Student: A proline sits in a loop of the target, between a pair of glutamines and a leucine, at the site where a nanobody is modelled to bind. The target is an HNH endonuclease signature motif containing protein from Bacteroides.

Its sequence is: MPFINKLPKKARKYTNDEKRKARQKIYNSSKWKQLRIAKLQQQPLCEECLKSDKITSAEHVHHSKSFMRANSEIELLDLAYNYSNLMSLCAECHNRLHREMKQKK

The starting nanobody is: EVQLLESGGGLVQPGGSLRLSCAASGFTVSSYFMSWVRQAPGKGPEWVSGIQSDSGKTYYARSVKGRFTISRDNSKNTLYLQMNSLRAEDTAVYYCARHSSGLKGSTLEGLYDYRGQGTLVTVSS

Predicted starting complex, target first:
């Protein structure tokens, strides 16, 4: 705690390259593919559209909390594979939420 | 063979109540996302309410929230819609519908694989 070394407060932080590679590995895993299928079977409708009285088919499964926030591999896998962190979304809502996340500065 | 049979419609005065039933055969109601959809004369179909598979989480269009209640009875394989505080604008043919994953469409009709014949609800003085 003594420091100032708060600026580099972590021994090792995920780089953007490491986060990108981890995301690709998760989405290519058989565990993710099975989880996605199960989520869409339970909730085949876009959850964002339902808030506006619209019924739209879900095509994507979205993480409510981004696993790009993870500070360790254990936290990364927990955020990525936690069923309660998943939403069923149509393509439009999925793309919109991703744009909103990128526009945050 | 999948079948859905709606019943319980009729003529009712504003402020009144009706309970609609949807008897299902050929599948288990609790295994699918199920909806009530209505179509007023000369208008397109409108989604009213839905109930999620397994958990039974319920969803309502804003125009009916607080007045309508969707439920199911798994022992009778039947979906219900309790309609209270009925208004003239609730006049429509009401259908129950089954949703499956992988269906594609931007319209309500493209989002369910089965629908019943419907039951007419008329709200009039």
């Amino acid at each position: 705690m003594p420091f100032i070394n708060k600026l580099p407060k972590k021994a090792r932080k995920y780089t953007n390259d490491e986060k990108r590679k981890a995301r690709q590995k998760i989405y290519n895993s058989s565990k993710w593919k099975q989880l996605r299928i199960a989520k869409l079977q339970q909730q085949p409708l876009c959850e964002e559209c339902l808030k506006s009285d619209k019924i739209t088919s879900a095509e994507h499964v979205h993480h409510s909390k981004s696993f790009m926030r993870a500070n360790s591999e254990i936290e990364l896998l927990d955020l990525a594979y936690n069923y309660s962190n998943l939403m069923s979304l149509c393509a439009e809502c999925h793309n919109r939420l991703h744009r909103e996340m990128k526009q945050k500065k | 063979e999948v079948q859905l049979l709606e019943s319980g419609g009729g003529l009712v005065q504003p402020g009144g109540s009706l309970r609609l039933s949807c008897a299902a055969s050929g599948f288990t109601v609790s295994s699918y996302f199920m909806s009530w959809v209505r179509q007023a004369p000369g208008k397109g179909p409108e989604w009213v309410s839905g109930i999620q598979s397994d958990s039974g989480k319920t969803y309502y269009a804003r125009s009916v929230k607080g007045r309508f209640t969707i439920s199911r009875d798994n022992s009778k394989n039947t979906l219900y819609l309790q309609m209270n505080s009925l208004r003239a604008e609730d006049t429509a043919v009401y259908y129950c519908a089954r949703h499956s994953s992988g269906l594609k469409g931007s319209t309500l009709e493209g989002l369910y694989d089965y629908r019943g014949q419907g039951t007419l609800v008329t709200v009039s003085s």

How do they meet?

Tutor: That proline is Pro44, and the binder's Phe33 rests against it and its neighbours, Gln43 and Leu45. CDR2 reaches the target's Gln42, Gln43 and Leu50, while CDR3 covers its Ile55, Thr56 and Ser57. All structures and changes in binding here come from computation, not measurement.

Student: What does F33T do in CDR1?

Tutor: It is predicted to be harmful. The binder's Phe33 spans the target's Gln43, Pro44 and Leu45, and a short, polar threonine probably cannot cover that surface. The design has no reliable placement on the target, so its new contacts are unknown.

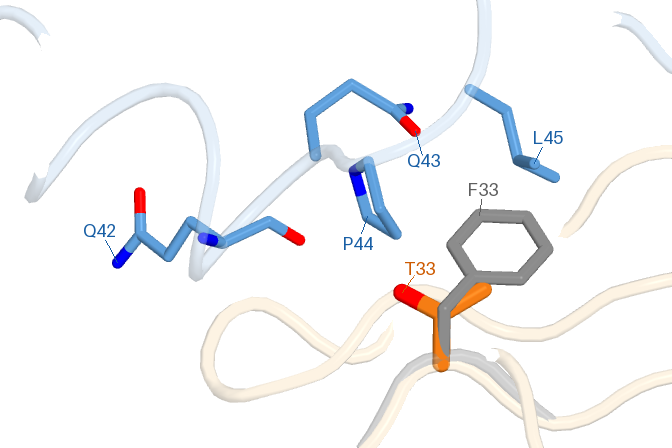
F33T is overlaid on the starting pose, with the old side chain gray, the new one orange, and target residues Gln42 to Leu45 blue. Throughout, dashed lines are the polar contacts of just the one model drawn; the description keeps to bonds found in a majority of the models.

Student: And S53K with Y59M, both in CDR2?

Tutor: Predicted binding is weaker. In the starting binder, Ser53 hydrogen-bonds to the backbone of target Gln42, while Tyr59 bonds to target Gln43 and leans on Leu50. Lysine adds bulk and methionine lacks the ring and hydroxyl, but the resulting pose is uncertain and either could be responsible.

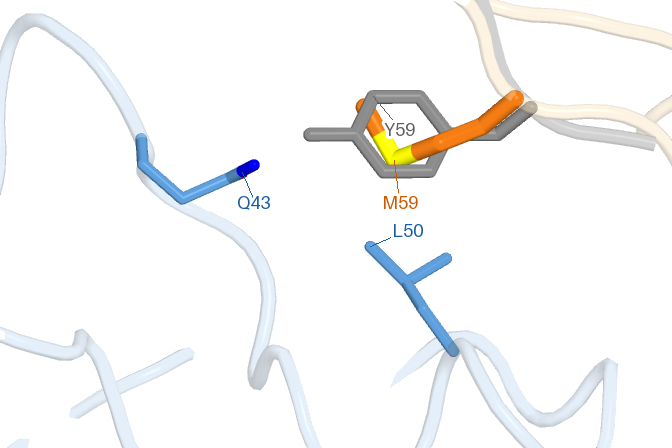
Y59M is shown beside target Gln43 and Leu50.

Student: What about S53T together with S101D in CDR3?

Tutor: The calculation disfavors the pair, and no clear pose emerges. Threonine keeps a hydroxyl, but its methyl may crowd target Gln42. The binder's Ser101 only grazes target Leu40, Gln41 and Pro44, none of which offers aspartate a positive partner.

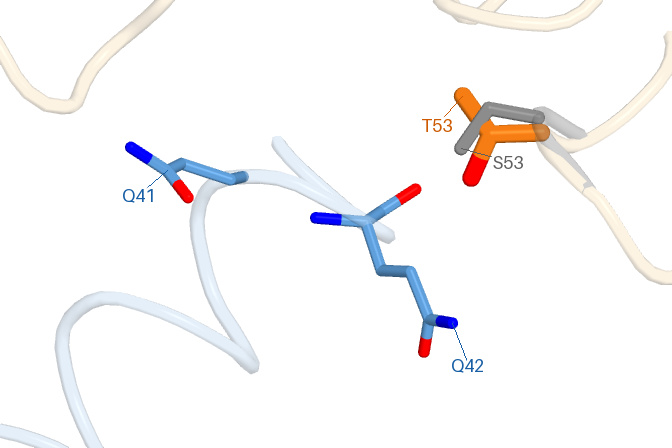
S53T is overlaid on the starting pose near target Gln41 and Gln42.

Student: How do Q52D in CDR2 and G105M in CDR3 fare?

Tutor: They are expected to reduce affinity. The binder's Gln52 lightly brushes target Gln42 and Gln43, and its Gly105 just reaches target Ser57. Such faint contacts do not explain the loss, and the new arrangement is unresolved.

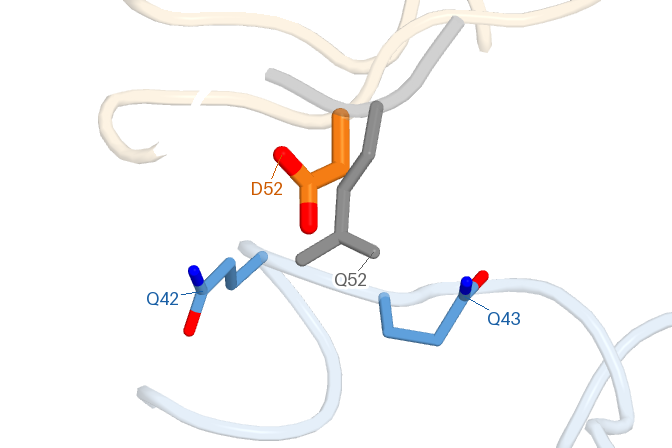
Q52D appears with target Gln42 and Gln43.

Student: Suppose D54M in CDR2 is paired with H99K in CDR3?

Tutor: That is predicted to diminish binding. The binder's Asp54 hydrogen-bonds to target Gln42, and its His99 lies against target Leu45. Methionine would probably forfeit the bond, and lysine would bring a charge near a hydrophobic side chain, though there is no dependable pose to confirm either.

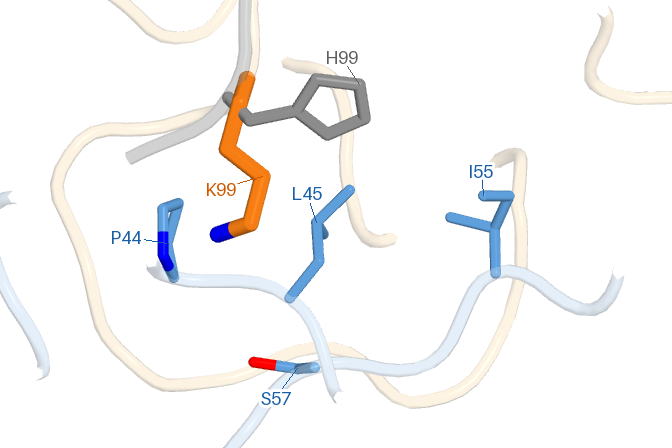
H99K is shown among target Pro44, Leu45, Ile55 and Ser57.

Student: What happens with S53A alone?

Tutor: Predicted binding is far stronger, and this design becomes the current lead. Where serine bonds to the backbone of target Gln42, alanine nestles against that residue and forms a backbone-to-backbone hydrogen bond. Nearby, the binder's Gln52 gains a hydrogen bond to target Tyr83, and its Asp54 settles against Gln42. This suggests that CDR2 as a whole sits more snugly.

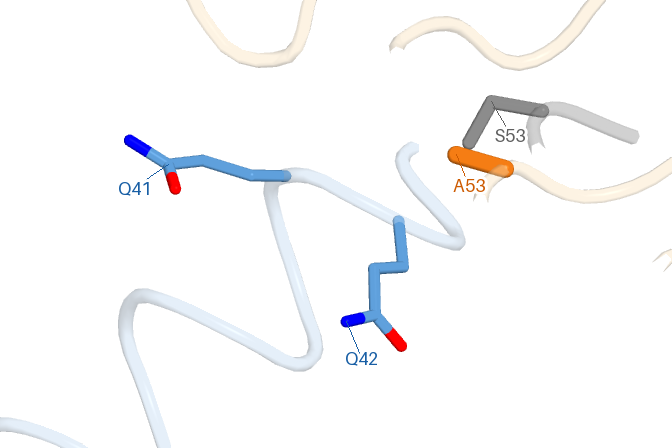
S53A is shown next to target Gln41 and Gln42.

Student: With Ala53 carried forward in the binder, what does Q52V do?

Tutor: It is disfavored by the calculation. Valine still touches target Gln43, but loses glutamine's contact with Gln42 and its hydrogen bond to Tyr83. The position seems to need reach and a polar tip.

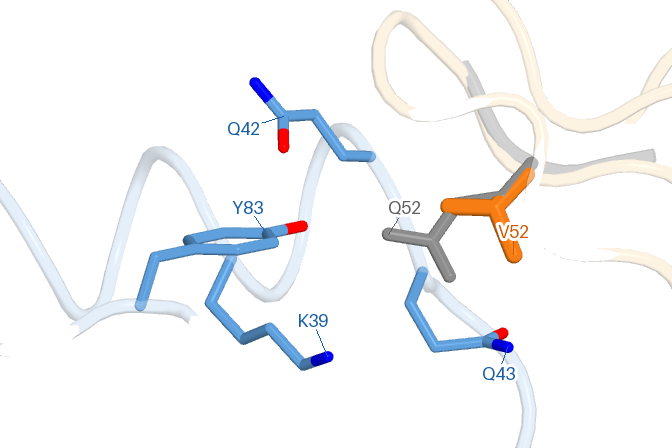
Q52V appears with target Lys39, Gln42, Gln43 and Tyr83.

Student: And A53Q with G105Q?

Tutor: The pair is predicted to be very harmful, leaving no trustworthy pose. In the current lead, Ala53 and Gly105 make backbone hydrogen bonds with target Gln42 and Ser57, respectively. Where main chains approach so closely, a glutamine may not fit, though either substitution could account for the loss.

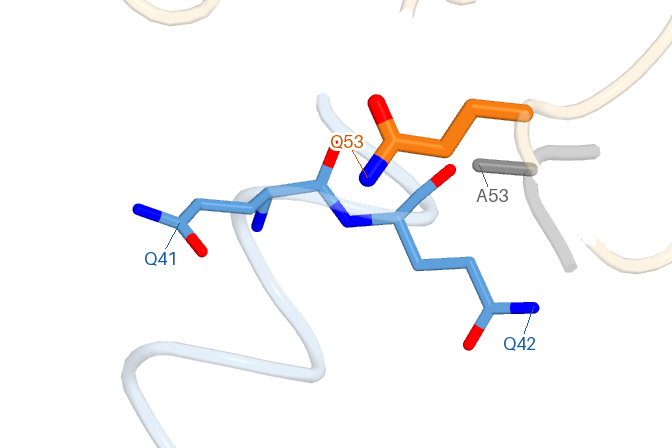
A53Q is shown beside target Gln41 and Gln42.

Student: What about G105L and L108N, both in CDR3?

Tutor: They are expected to reduce affinity sharply. Leucine may obstruct the glycine's close approach to target Ser57, while asparagine is a polar replacement for a leucine that rests on target Ile55. Both are inferences, since the design cannot be placed with confidence.

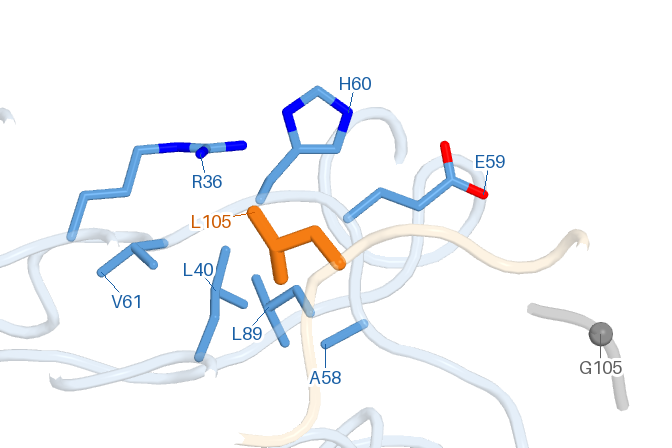
G105L is overlaid on the current lead's pose among target residues including Arg36, Leu40, Ala58 and Glu59.

Student: How does A53I do by itself?

Tutor: Predicted binding is much weaker, with no settled pose. Alanine's methyl fits against target Gln42, and a larger, branched side chain probably pushes the bonded backbones apart. With only one substitution, this is more direct evidence that the binder has little room at position 53.

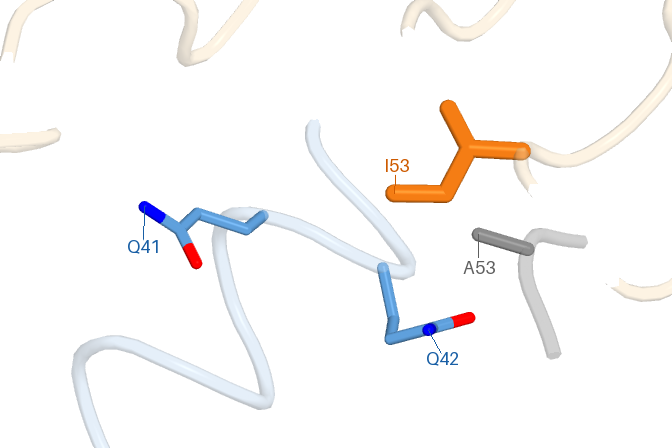
A53I appears next to target Gln41 and Gln42.

Student: And S106Y in CDR3?

Tutor: The calculation strongly disfavors it. The binder's small Ser106 sits against target Thr56, beside the backbone pairing with Ser57. A tyrosine ring may be too large there, although its actual position remains unclear.

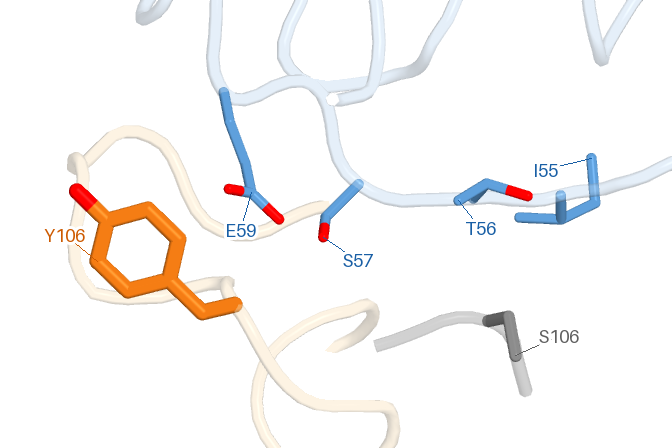
S106Y is overlaid on the current lead's pose near target Ile55, Thr56, Ser57 and Glu59.

Student: What comes of F33Y with Q52E?

Tutor: Together they are predicted to boost binding, and both join S53A in the current lead. The binder's Tyr33 covers target Gln43, Pro44 and Leu45 as phenylalanine does. Its Glu52 keeps glutamine's contacts with target Gln42, Gln43 and Tyr83, and adds a salt bridge to Lys39, despite the like charge of target Glu47 nearby. Meanwhile, the binder's Tyr59 loses its bond to target Gln43 and gains packing against Glu47. The salt bridge is a plausible reason for the gain, but neither substitution is seen alone.

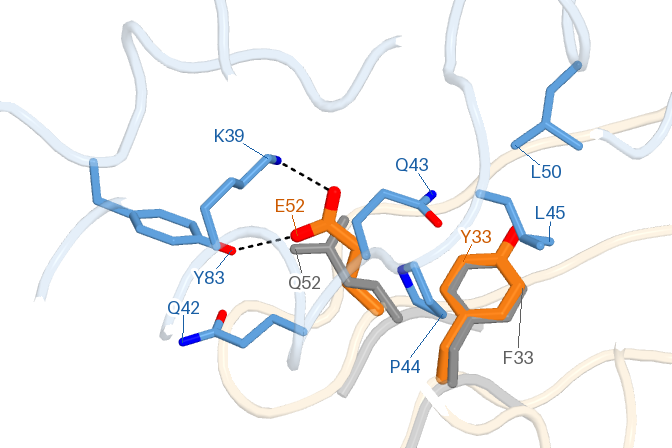
Q52E and F33Y are shown with target Lys39, Gln42 to Leu45, Leu50 and Tyr83.

Student: From there, what do K57D in CDR2 and L108F do?

Tutor: They are predicted to diminish binding greatly. The binder's Lys57 forms a salt bridge with target Glu47, whereas aspartate, shorter and negative, finds no lasting partner. Phenylalanine still meets target Ile55, but the binder's Gly105 loses its backbone pairing with target Ser57. The charge reversal, a displaced CDR3, or both could be at fault.

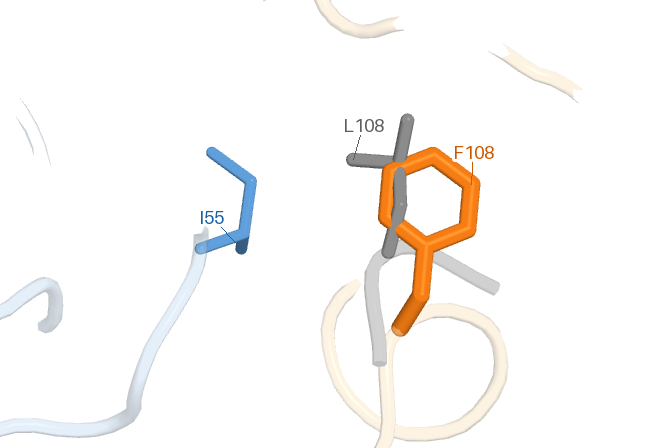
L108F is shown against target Ile55.

Student: What if A53S puts the serine back?

Tutor: It is predicted to be harmless, with binding about the same, and the current lead keeps alanine. Serine now makes the same backbone bond and packing with target Gln42, while the binder's Ser55 gains a hydrogen bond to Gln42 and contact with target Tyr83. Alanine's earlier advantage therefore seems to depend on its neighbours, and here either small residue fits.

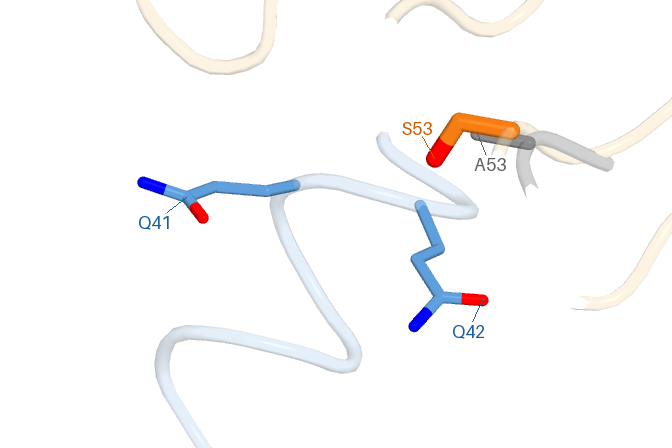
A53S appears beside target Gln41 and Gln42.

Student: How about Y33R with D54N?

Tutor: Predicted binding is far weaker, and the complex is poorly defined. Arginine replaces the ring lying over target Gln43, Pro44 and Leu45 with a flexible, charged chain. Asparagine looks a milder change for the binder's Asp54, which rests against target Gln42, but its share cannot be separated.

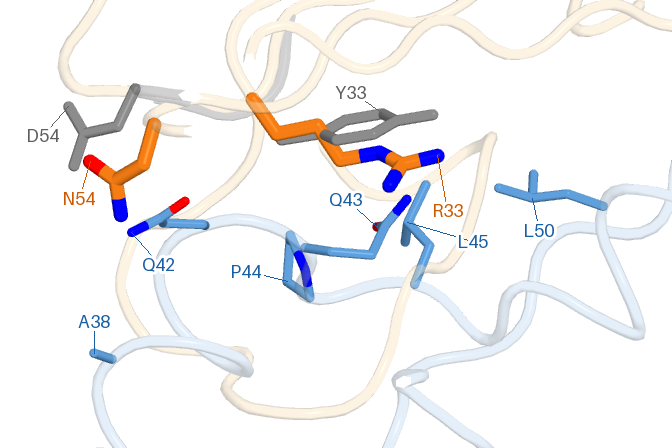
Y33R and D54N are overlaid on the current lead's pose near target Ala38, Gln42 to Leu45, and Leu50.

Student: And G105E combined with L108F?

Tutor: This design is expected to reduce affinity a great deal. Glutamate holds no stable contact where glycine bonds to target Ser57, and the binder's Leu111 comes away from target Thr56 and Ser57. Phenylalanine again touches target Ile55. Both designs containing it lose the backbone pairing with Ser57, but each carries another substitution, so its role is unproven.

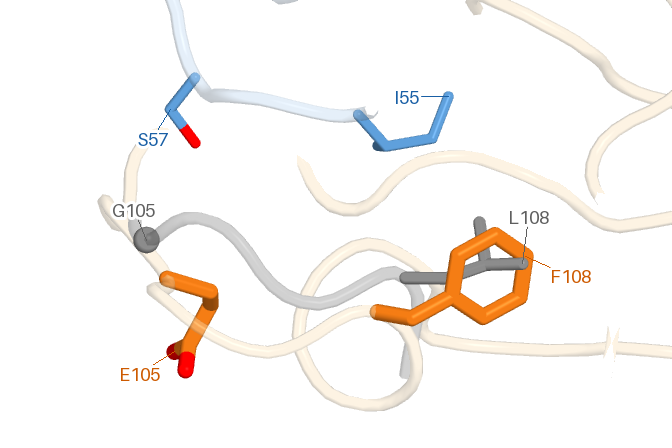
G105E and L108F are shown with target Ile55 and Ser57.

Student: What does L111W do in CDR3?

Tutor: It is predicted to be harmful. Tryptophan keeps leucine's contacts with target Ile55, Thr56 and Ser57, and even donates a hydrogen bond to the Ile55 backbone. However, contact with target Leu45 disappears, as does the backbone pairing between binder Gly105 and target Ser57. The larger ring apparently costs more in loop fit than its new bond repays.

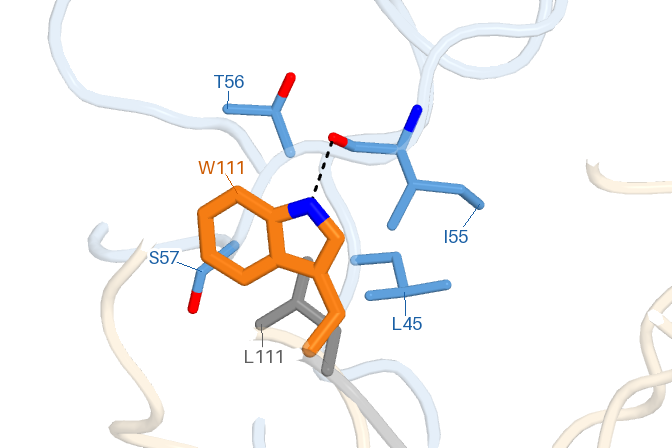
L111W appears among target Leu45, Ile55, Thr56 and Ser57.

Student: What is the effect of Y33A?

Tutor: It is heavily disfavored by the calculation, which finds no convincing pose. A methyl cannot span target Gln43, Pro44 and Leu45 as tyrosine does. Along with F33T, this points to a need for an aromatic ring, whose flat face is a common partner for proline.

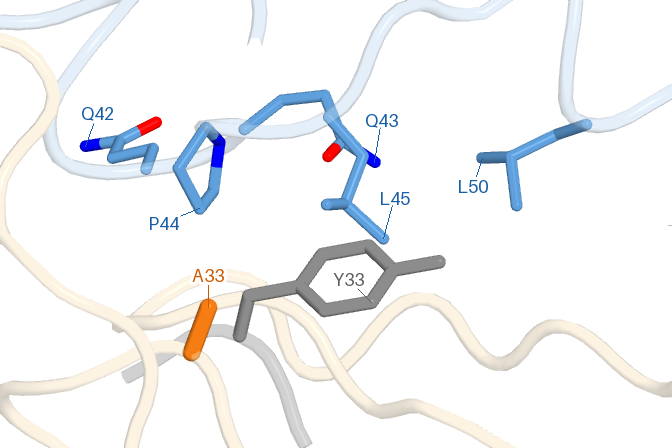
Y33A is shown with target Gln42 to Leu45 and Leu50.

Student: And Y59A?

Tutor: Predicted binding becomes much weaker. In the current lead, Tyr59 hydrogen-bonds to target Glu47 and lies against both Glu47 and Leu50. Alanine presumably gives up the polar bond and the hydrophobic cover together, though its pose is too uncertain to tell.

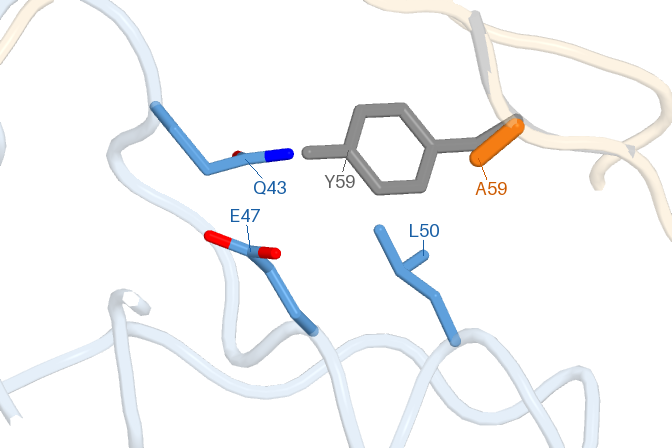
Y59A is overlaid on the current lead's pose near target Gln43, Glu47 and Leu50.

Student: Which design is best overall?

Tutor: The one carrying F33Y, Q52E and S53A, numbered sequentially along the chain rather than by an antibody scheme. Its predicted binding is far stronger than the starting nanobody's, and its interface is modelled with moderate confidence.

Its sequence is: EVQLLESGGGLVQPGGSLRLSCAASGFTVSSYYMSWVRQAPGKGPEWVSGIEADSGKTYYARSVKGRFTISRDNSKNTLYLQMNSLRAEDTAVYYCARHSSGLKGSTLEGLYDYRGQGTLVTVSS

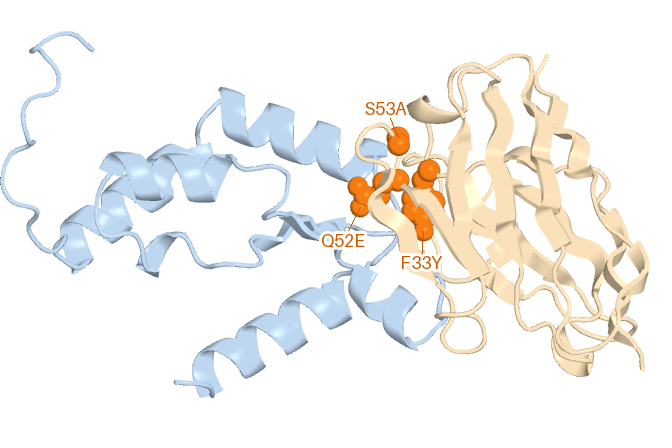
The whole complex is shown with the target pale blue, the binder pale orange, and the side chains changed by F33Y, Q52E and S53A as orange spheres.

Student: So what does this target want from a binder?

Tutor: The predictions favor an aromatic ring at binder position 33, over target Pro44, and tyrosine at 59, against target Glu47 and Leu50. They favor a long polar side chain at binder position 52, where glutamate reaches target Lys39 and Tyr83, and a small residue at 53, which lets the backbone meet target Gln42.

The best design also keeps its Lys57 opposite target Glu47, its small Gly105 and Ser106 against target Ser57 and Thr56, and its Leu108 and Leu111 around target Ile55, although binder positions 57, 105 and 108 change only in pairs. Its framework residues Trp47 and Arg62 make contacts too, but are never varied.

The predictions argue against removing the binder's rings at 33 or 59, shortening its side chain at 52, or adding bulk in and around the places where the two backbones pair.